Engineer: The target is a PIN domain-containing protein from Bacteria, and the binder is a 69-residue minibinder. PIN domains are best known as nucleases that cut RNA. These are the two starting sequences.

Target: MTKIYLDTCCLNRPFDDQTQERVRLESEAVLAVLSRIERSEWSWAGSDVLTDEIEQTLDTQKLSRAKLLSGFIQENVEIGAREERRAKELQAAGFQLFDALHIACAESAKADVFLSTDDRLLKLAKRLSKRLRIRVENRLVWVEEMI
Starting binder: MKSEELKDLLEFARALVDYFKNNGSKNSPSRKKFLYKLLEYLEKFEEEFGEDDEELEELMEFIRELAEE

Which part of the target is the site?

Analyst: It is mostly helical surface. One stretch of the target offers Leu31, Leu34, Ser35, Ile37 and Glu38, with Ser40 in a loop just after. Another offers Thr60, Gln61, Ser64, Arg65, Lys67, Leu68, Leu69, Gly71 and Phe72, with Gln74 in a loop. So there are greasy side chains to cover, with polar and charged ones among them. The binder brings two helices joined by a loop.

No laboratory measurements enter into this: the structures and the effects on binding are all computed predictions. Whether any of these designs really binds is unknown. The starting design, our first baseline, has no pose that the model settles on, so its contacts can't be read reliably.

Engineer: The first mutant has three changes. A15V and L16F enlarge two neighbors in the binder's helix 1, and R31E reverses a charge in helix 2. How does it fare?

Analyst: It is inferior by the score, so the baseline stays. Valine is bulkier than alanine, phenylalanine is larger than leucine and aromatic, and glutamate replaces a positive charge with a negative one. With no reliable pose before or after, the contacts can't say which of the three matters.

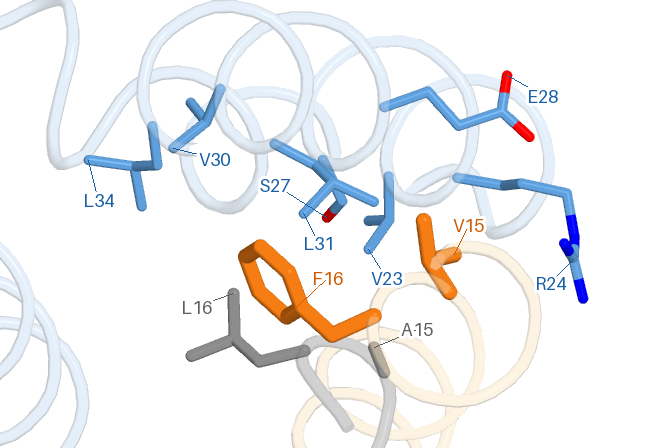
Close-up of A15V and L16F, old side chains in gray and new ones in orange, with target residues including Leu31 and Leu34 in blue. The close-ups each come from a single predicted structure, whose polar contacts are dashed; the text follows the consensus of the predictions, so the two can differ.

Engineer: Next is K44Y alone, in the binder's helix 2. It trades a flexible positive charge for an aromatic ring with a hydroxyl.

Analyst: The change is predicted to be neutral, and the baseline is kept. Losing the lysine's charge costs nothing visible, and gaining a ring earns nothing visible. Neither version has a dependable pose, so it remains open whether this residue meets the target at all.

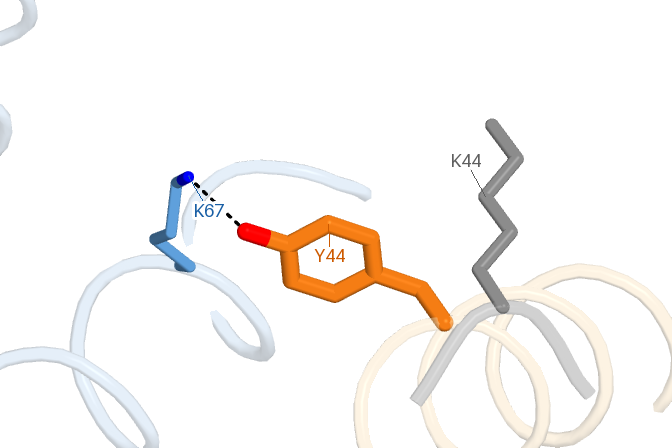
Close-up of K44Y, with the target's Lys67 drawn.

Engineer: Now L9W in helix 1 together with S25H in the loop. Both put a larger, ring-bearing side chain in place of a smaller one.

Analyst: This mutant is a poorer predicted binder than the baseline, which stays in place. Tryptophan is still largely hydrophobic but much bulkier than leucine, while histidine is bigger than serine and can still hydrogen bond. The two changes come together and the pose is unsettled, so the loss can't be assigned to either.

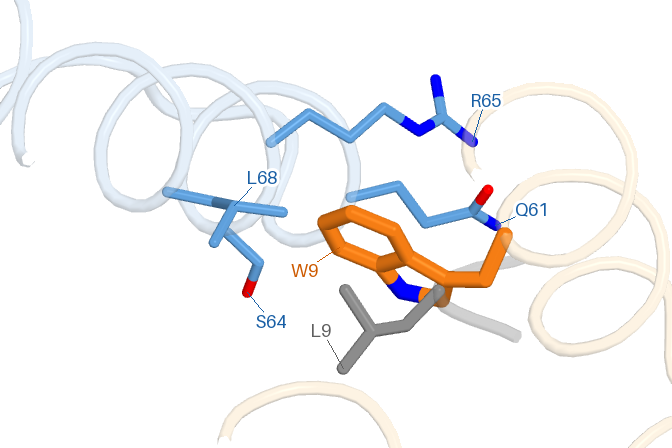
Close-up of L9W, with the target's Gln61, Ser64, Arg65 and Leu68 drawn.

Engineer: F12I in helix 1 keeps the side chain hydrophobic but removes the aromatic ring. What is the effect?

Analyst: It is predicted to be harmless: the mutant scores about level with the baseline, which is retained. Isoleucine is smaller and branched, yet just as water-shy. One possible inference is that greasiness counts for more here than the ring, but without a trusted pose no contact backs that up.

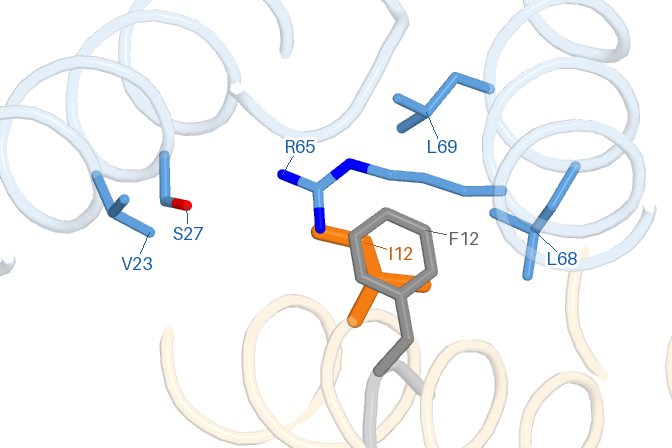
Close-up of F12I, with target residues including Arg65, Leu68 and Leu69 drawn.

Engineer: S30G, near the start of helix 2, strips the side chain down to a hydrogen.

Analyst: There is no real change by the score, and the baseline carries on. Glycine removes serine's hydroxyl and usually makes a helix more flexible, but neither effect shows up as a predicted cost. The model gives no firm contact for either residue, so the reason stays unknown.

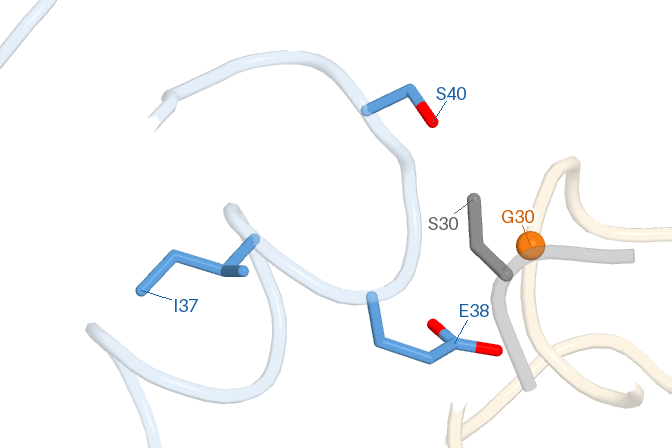
Close-up of S30G, with the target's Ile37, Glu38 and Ser40 drawn.

Engineer: Back to position 12, this time with F12L.

Analyst: Neutral again, and the baseline holds. Leucine, like isoleucine, is hydrophobic and has no ring, so the two results agree. Both are read against a design whose placement on the target is uncertain, which limits what they teach about the interface.

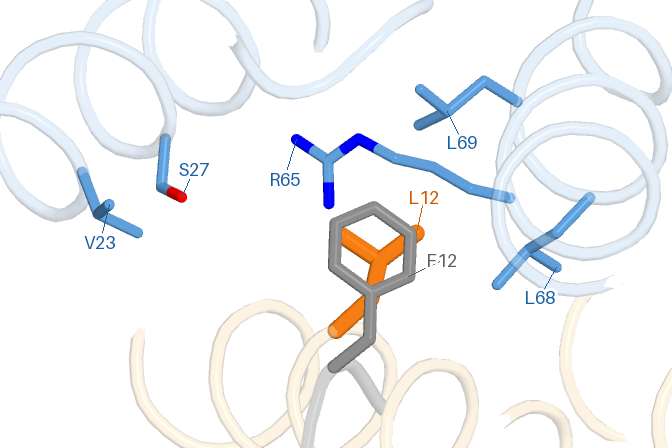
Close-up of F12L, with target residues including Arg65, Leu68 and Leu69 drawn.

Engineer: The next mutant has F12S and L16F in helix 1, plus G24D in the loop. The first swaps a large greasy side chain for a small polar one, the second adds a ring, and the third adds a negative charge where there was no side chain.

Analyst: The predicted effect is negative, and the baseline stands. Serine differs from the two earlier replacements at position 12 in being polar, so lost greasy surface may contribute. That is only an inference: L16F has now been part of two inferior mutants, G24D is also present, and no reliable contacts separate them.

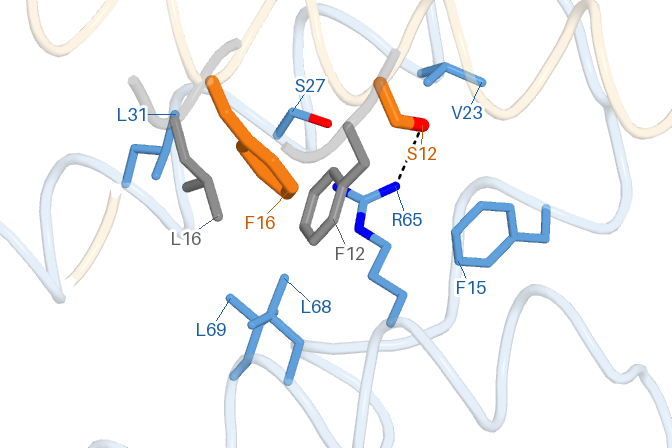
Close-up of F12S and L16F, with target residues including Leu31, Arg65, Leu68 and Leu69 drawn.

Engineer: E5D shortens an acidic side chain in helix 1, and L38F puts an aromatic ring in helix 2.

Analyst: Together they are predicted to be harmful, so the baseline is unchanged. E5D keeps the negative charge, while L38F alters both size and shape. That makes L38F the larger chemical change, but not the proven cause, and the unsettled pose offers no contacts to decide it.

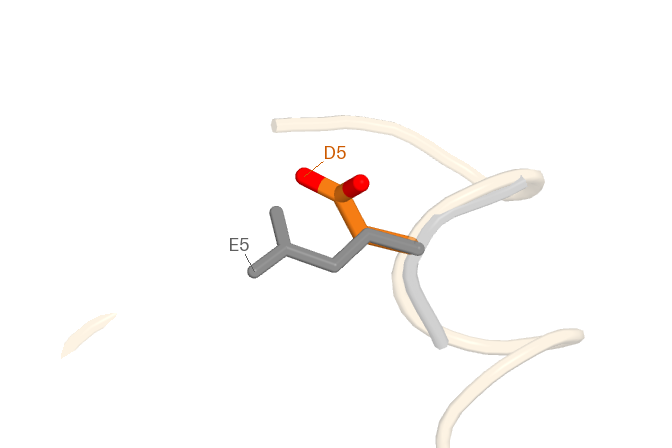
Close-up of E5D, with the old binder laid onto the new pose and no target residue close enough to be drawn.

Engineer: E5H on its own replaces that acid with a histidine.

Analyst: This mutant is neither superior nor inferior to any meaningful degree, and the baseline remains. The full negative charge at position 5 disappears without a predicted penalty, so the charge may not be essential there. The contacts are too uncertain to say more.

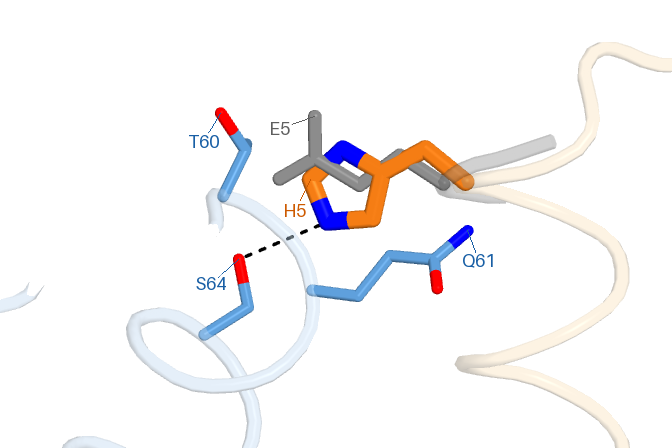
Close-up of E5H, with the target's Thr60, Gln61 and Ser64 drawn.

Engineer: Now three changes at once: E5L in helix 1, with S30L and F34M in helix 2. Two polar residues become leucine, and a rigid ring becomes a flexible methionine.

Analyst: The mutant is superior by the score and becomes the new baseline. It also has a pose we can read. The binder's Leu5 lies against the target's Thr60 and Gln61, Leu30 covers Ile37 and Glu38, and Met34 reaches the target's Leu34, Glu38 and Phe72. The added hydrophobic surface plausibly helps the two proteins pack, but the three changes arrive together and can't be credited separately.

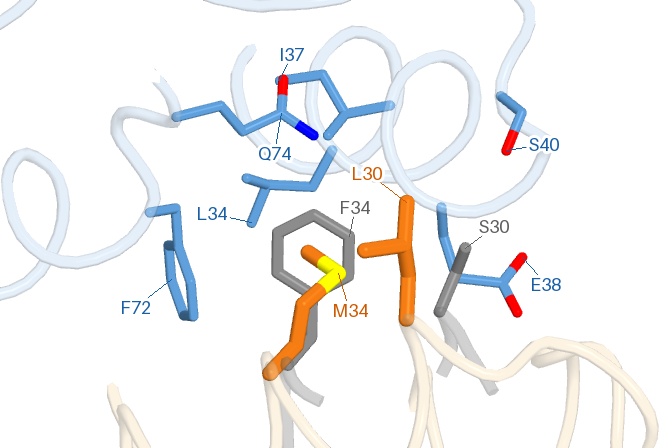
Close-up of S30L and F34M, with target residues including Leu34, Ile37, Glu38 and Phe72 drawn.

Engineer: On that new baseline, L9I reshapes a greasy side chain in helix 1, and Y41F removes a hydroxyl in helix 2.

Analyst: This pair is a better predicted binder and takes over as the baseline. Before, the binder's Leu9 has only a marginal contact with the target's Leu68; Ile9 sits against Ser64 instead. Tyr41 hydrogen bonds through its side chain to the backbone of Ser64 and also touches Ser64, Lys67 and Leu68. Phe41 gives up that hydrogen bond but keeps Lys67 and Leu68. The bond is evidently not indispensable in the model, though how much each change contributes is unresolved.

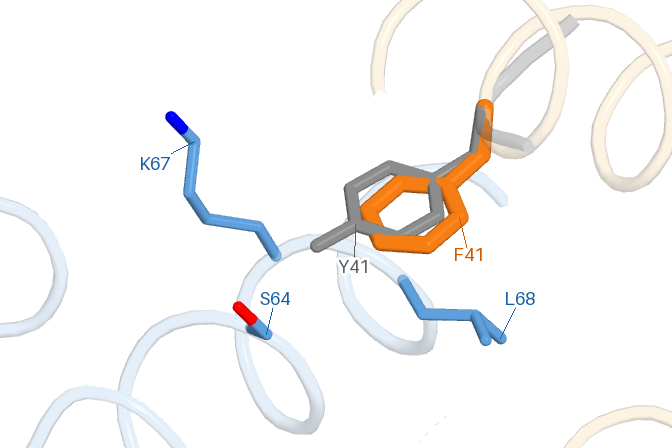
Close-up of Y41F, with the target's Ser64, Lys67 and Leu68 drawn.

Engineer: F12H in helix 1 comes with F45Q in helix 2. Each replaces a hydrophobic ring with something more polar.

Analyst: They are strongly deleterious by prediction, far below the baseline, which is kept. In the baseline, the binder's Phe12 covers the target's Arg65, Leu68 and Leu69, whereas Phe45 only grazes Ser64. In the mutant the dependable pose is gone, and those contacts with it. Phe12 has more to lose, so a polar ring facing two leucines is a likely part of the problem, but F45Q can't be ruled out.

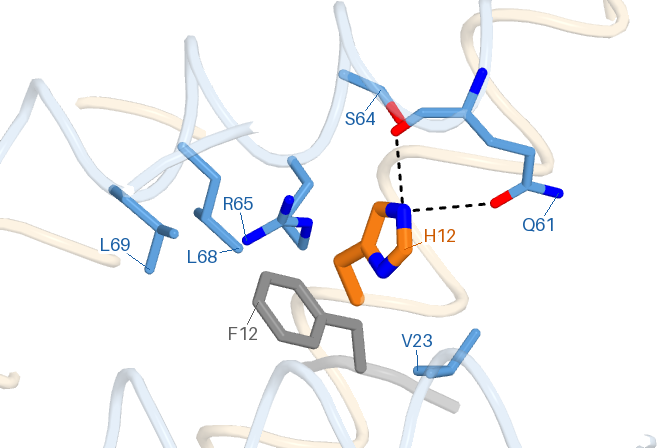
Close-up of F12H, with target residues including Arg65, Leu68 and Leu69 drawn.

Engineer: S28N lengthens a polar side chain in the loop, and M34F returns the ring at position 34.

Analyst: The mutant is inferior to the baseline, which stays. Asn28 keeps the side-chain hydrogen bond that Ser28 makes to the backbone of the target's Glu38. Phe34 still covers the target's Leu34, Ile37 and Phe72, but loses the contact with Glu38 that Met34 has. A few contacts even appear elsewhere, including the binder's Lys37 on the target's Gly71. The contacts are mixed, so they don't fully explain the drop.

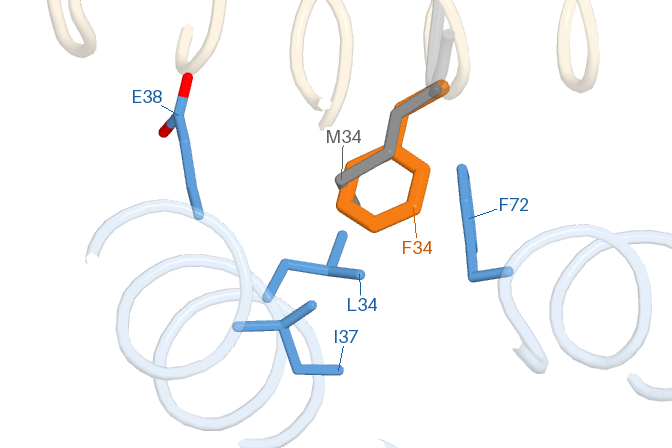
Close-up of M34F, with the target's Leu34, Ile37, Glu38 and Phe72 drawn.

Engineer: L38I, alone, in helix 2. The two side chains have the same atoms, branched differently.

Analyst: The predicted effect is positive and large, and this mutant becomes the baseline. The binder's Leu38 touches the target's Leu68; Ile38 turns up against Phe72 instead. Elsewhere, the binder's Tyr19 gains a hydrogen bond to the target's Ser35. Since this is a single change, the gain belongs to it, perhaps because isoleucine's shape suits a slightly different fit between the two surfaces.

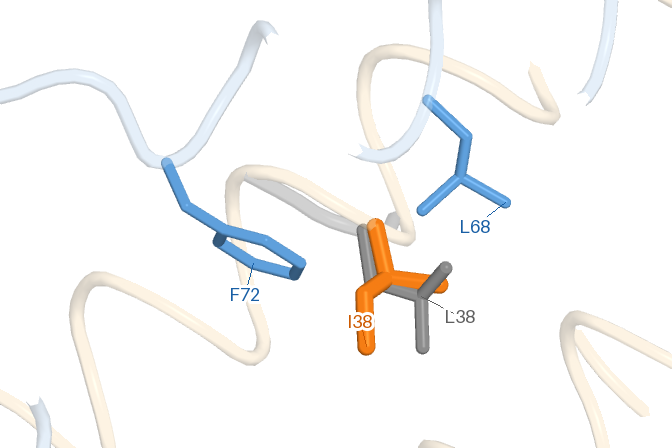
Close-up of L38I, with the target's Leu68 and Phe72 drawn.

Engineer: L5E restores the acid at position 5, and F12Y adds a hydroxyl to the ring at position 12.

Analyst: The pair is predicted to be neutral overall, so the baseline is not replaced. Glu5 keeps Thr60 and loses Gln61, but gains a hydrogen bond to the target's Ser64. Tyr12 still covers Arg65, Leu68 and Leu69 and adds the target's Phe15. The exchanged contacts may simply balance out, though a small gain from one change could also hide a small loss from the other.

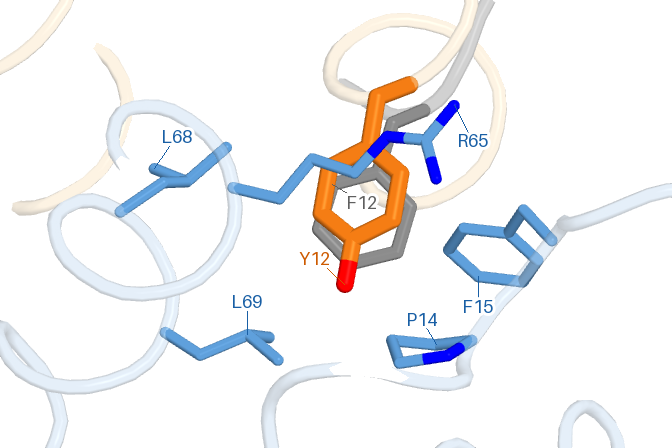
Close-up of F12Y, with target residues including Phe15, Arg65, Leu68 and Leu69 drawn.

Engineer: And F49Y, further along helix 2, which adds a hydroxyl to another ring?

Analyst: It makes practically no difference by the score, and the baseline stays. Neither Phe49 nor Tyr49 has a lasting contact with the target, which fits the flat result.

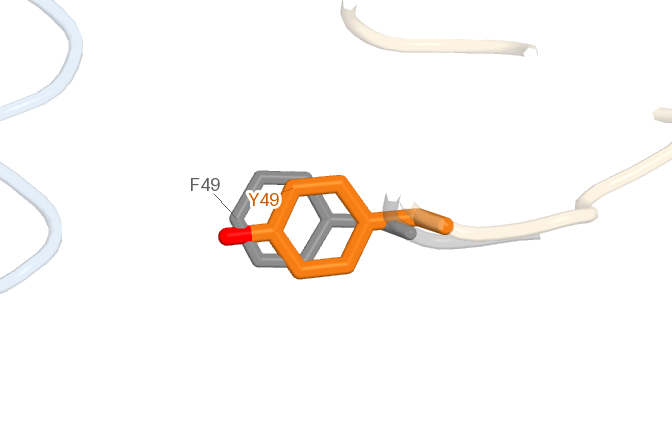
Close-up of F49Y, with no target residue close enough to be drawn.

Engineer: Which design stands as the overall best?

Analyst: The one that L38I produces. It carries E5L, L9I, S30L, F34M, L38I and Y41F, and is predicted to be far better than the starting design, with a confident modelled interface.

Final binder: MKSELLKDILEFARALVDYFKNNGSKNSPLRKKMLYKILEFLEKFEEEFGEDDEELEELMEFIRELAEE

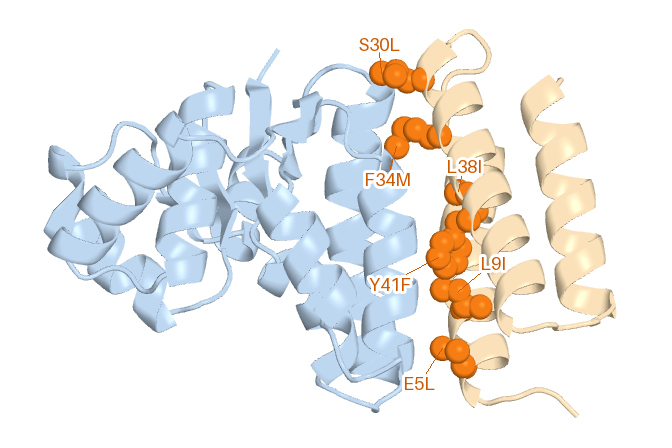
The whole final complex, target in pale blue and binder in pale orange, with the side chains that differ from the start as orange spheres.

Engineer: What does this target want from a binder?

Analyst: The predictions favor a greasy stripe on each helix, framed by a few polar contacts. In helix 1, position 12 calls for a large hydrophobic side chain over the target's Arg65, Leu68 and Leu69. Tyrosine is tolerated alongside L5E; serine and histidine appear only in losing combinations. Position 9 suits compact isoleucine near Ser64 and Arg65, while tryptophan is doubtful. Leu16 covers Leu68, and phenylalanine there is best avoided, though it was never tested alone. Position 5 is permissive: leucine arrives with a gain, but glutamate later does about as well in a pair.

In helix 2, isoleucine at 38, against Phe72, has the clearest support. Methionine at 34 looks preferable to phenylalanine, leucine at 30 suits the area around Glu38 and Ser40, and phenylalanine at 41 covers Ser64, Lys67 and Leu68. Each of those three rests on combined changes.

Among the polar contacts, the binder's Asp8 forms a salt bridge with the target's Arg65, and Tyr19 hydrogen bonds to Ser35. In the loop, Ser25 uses its backbone to hydrogen bond to Glu38, while the Ser28 side chain bonds to Glu38's backbone. Arg31 lies against Glu38, so a negative charge there looks unwise, though R31E was tried only in company. Above all, the predictions advise against putting polar groups where the binder must cover Leu68 and Leu69.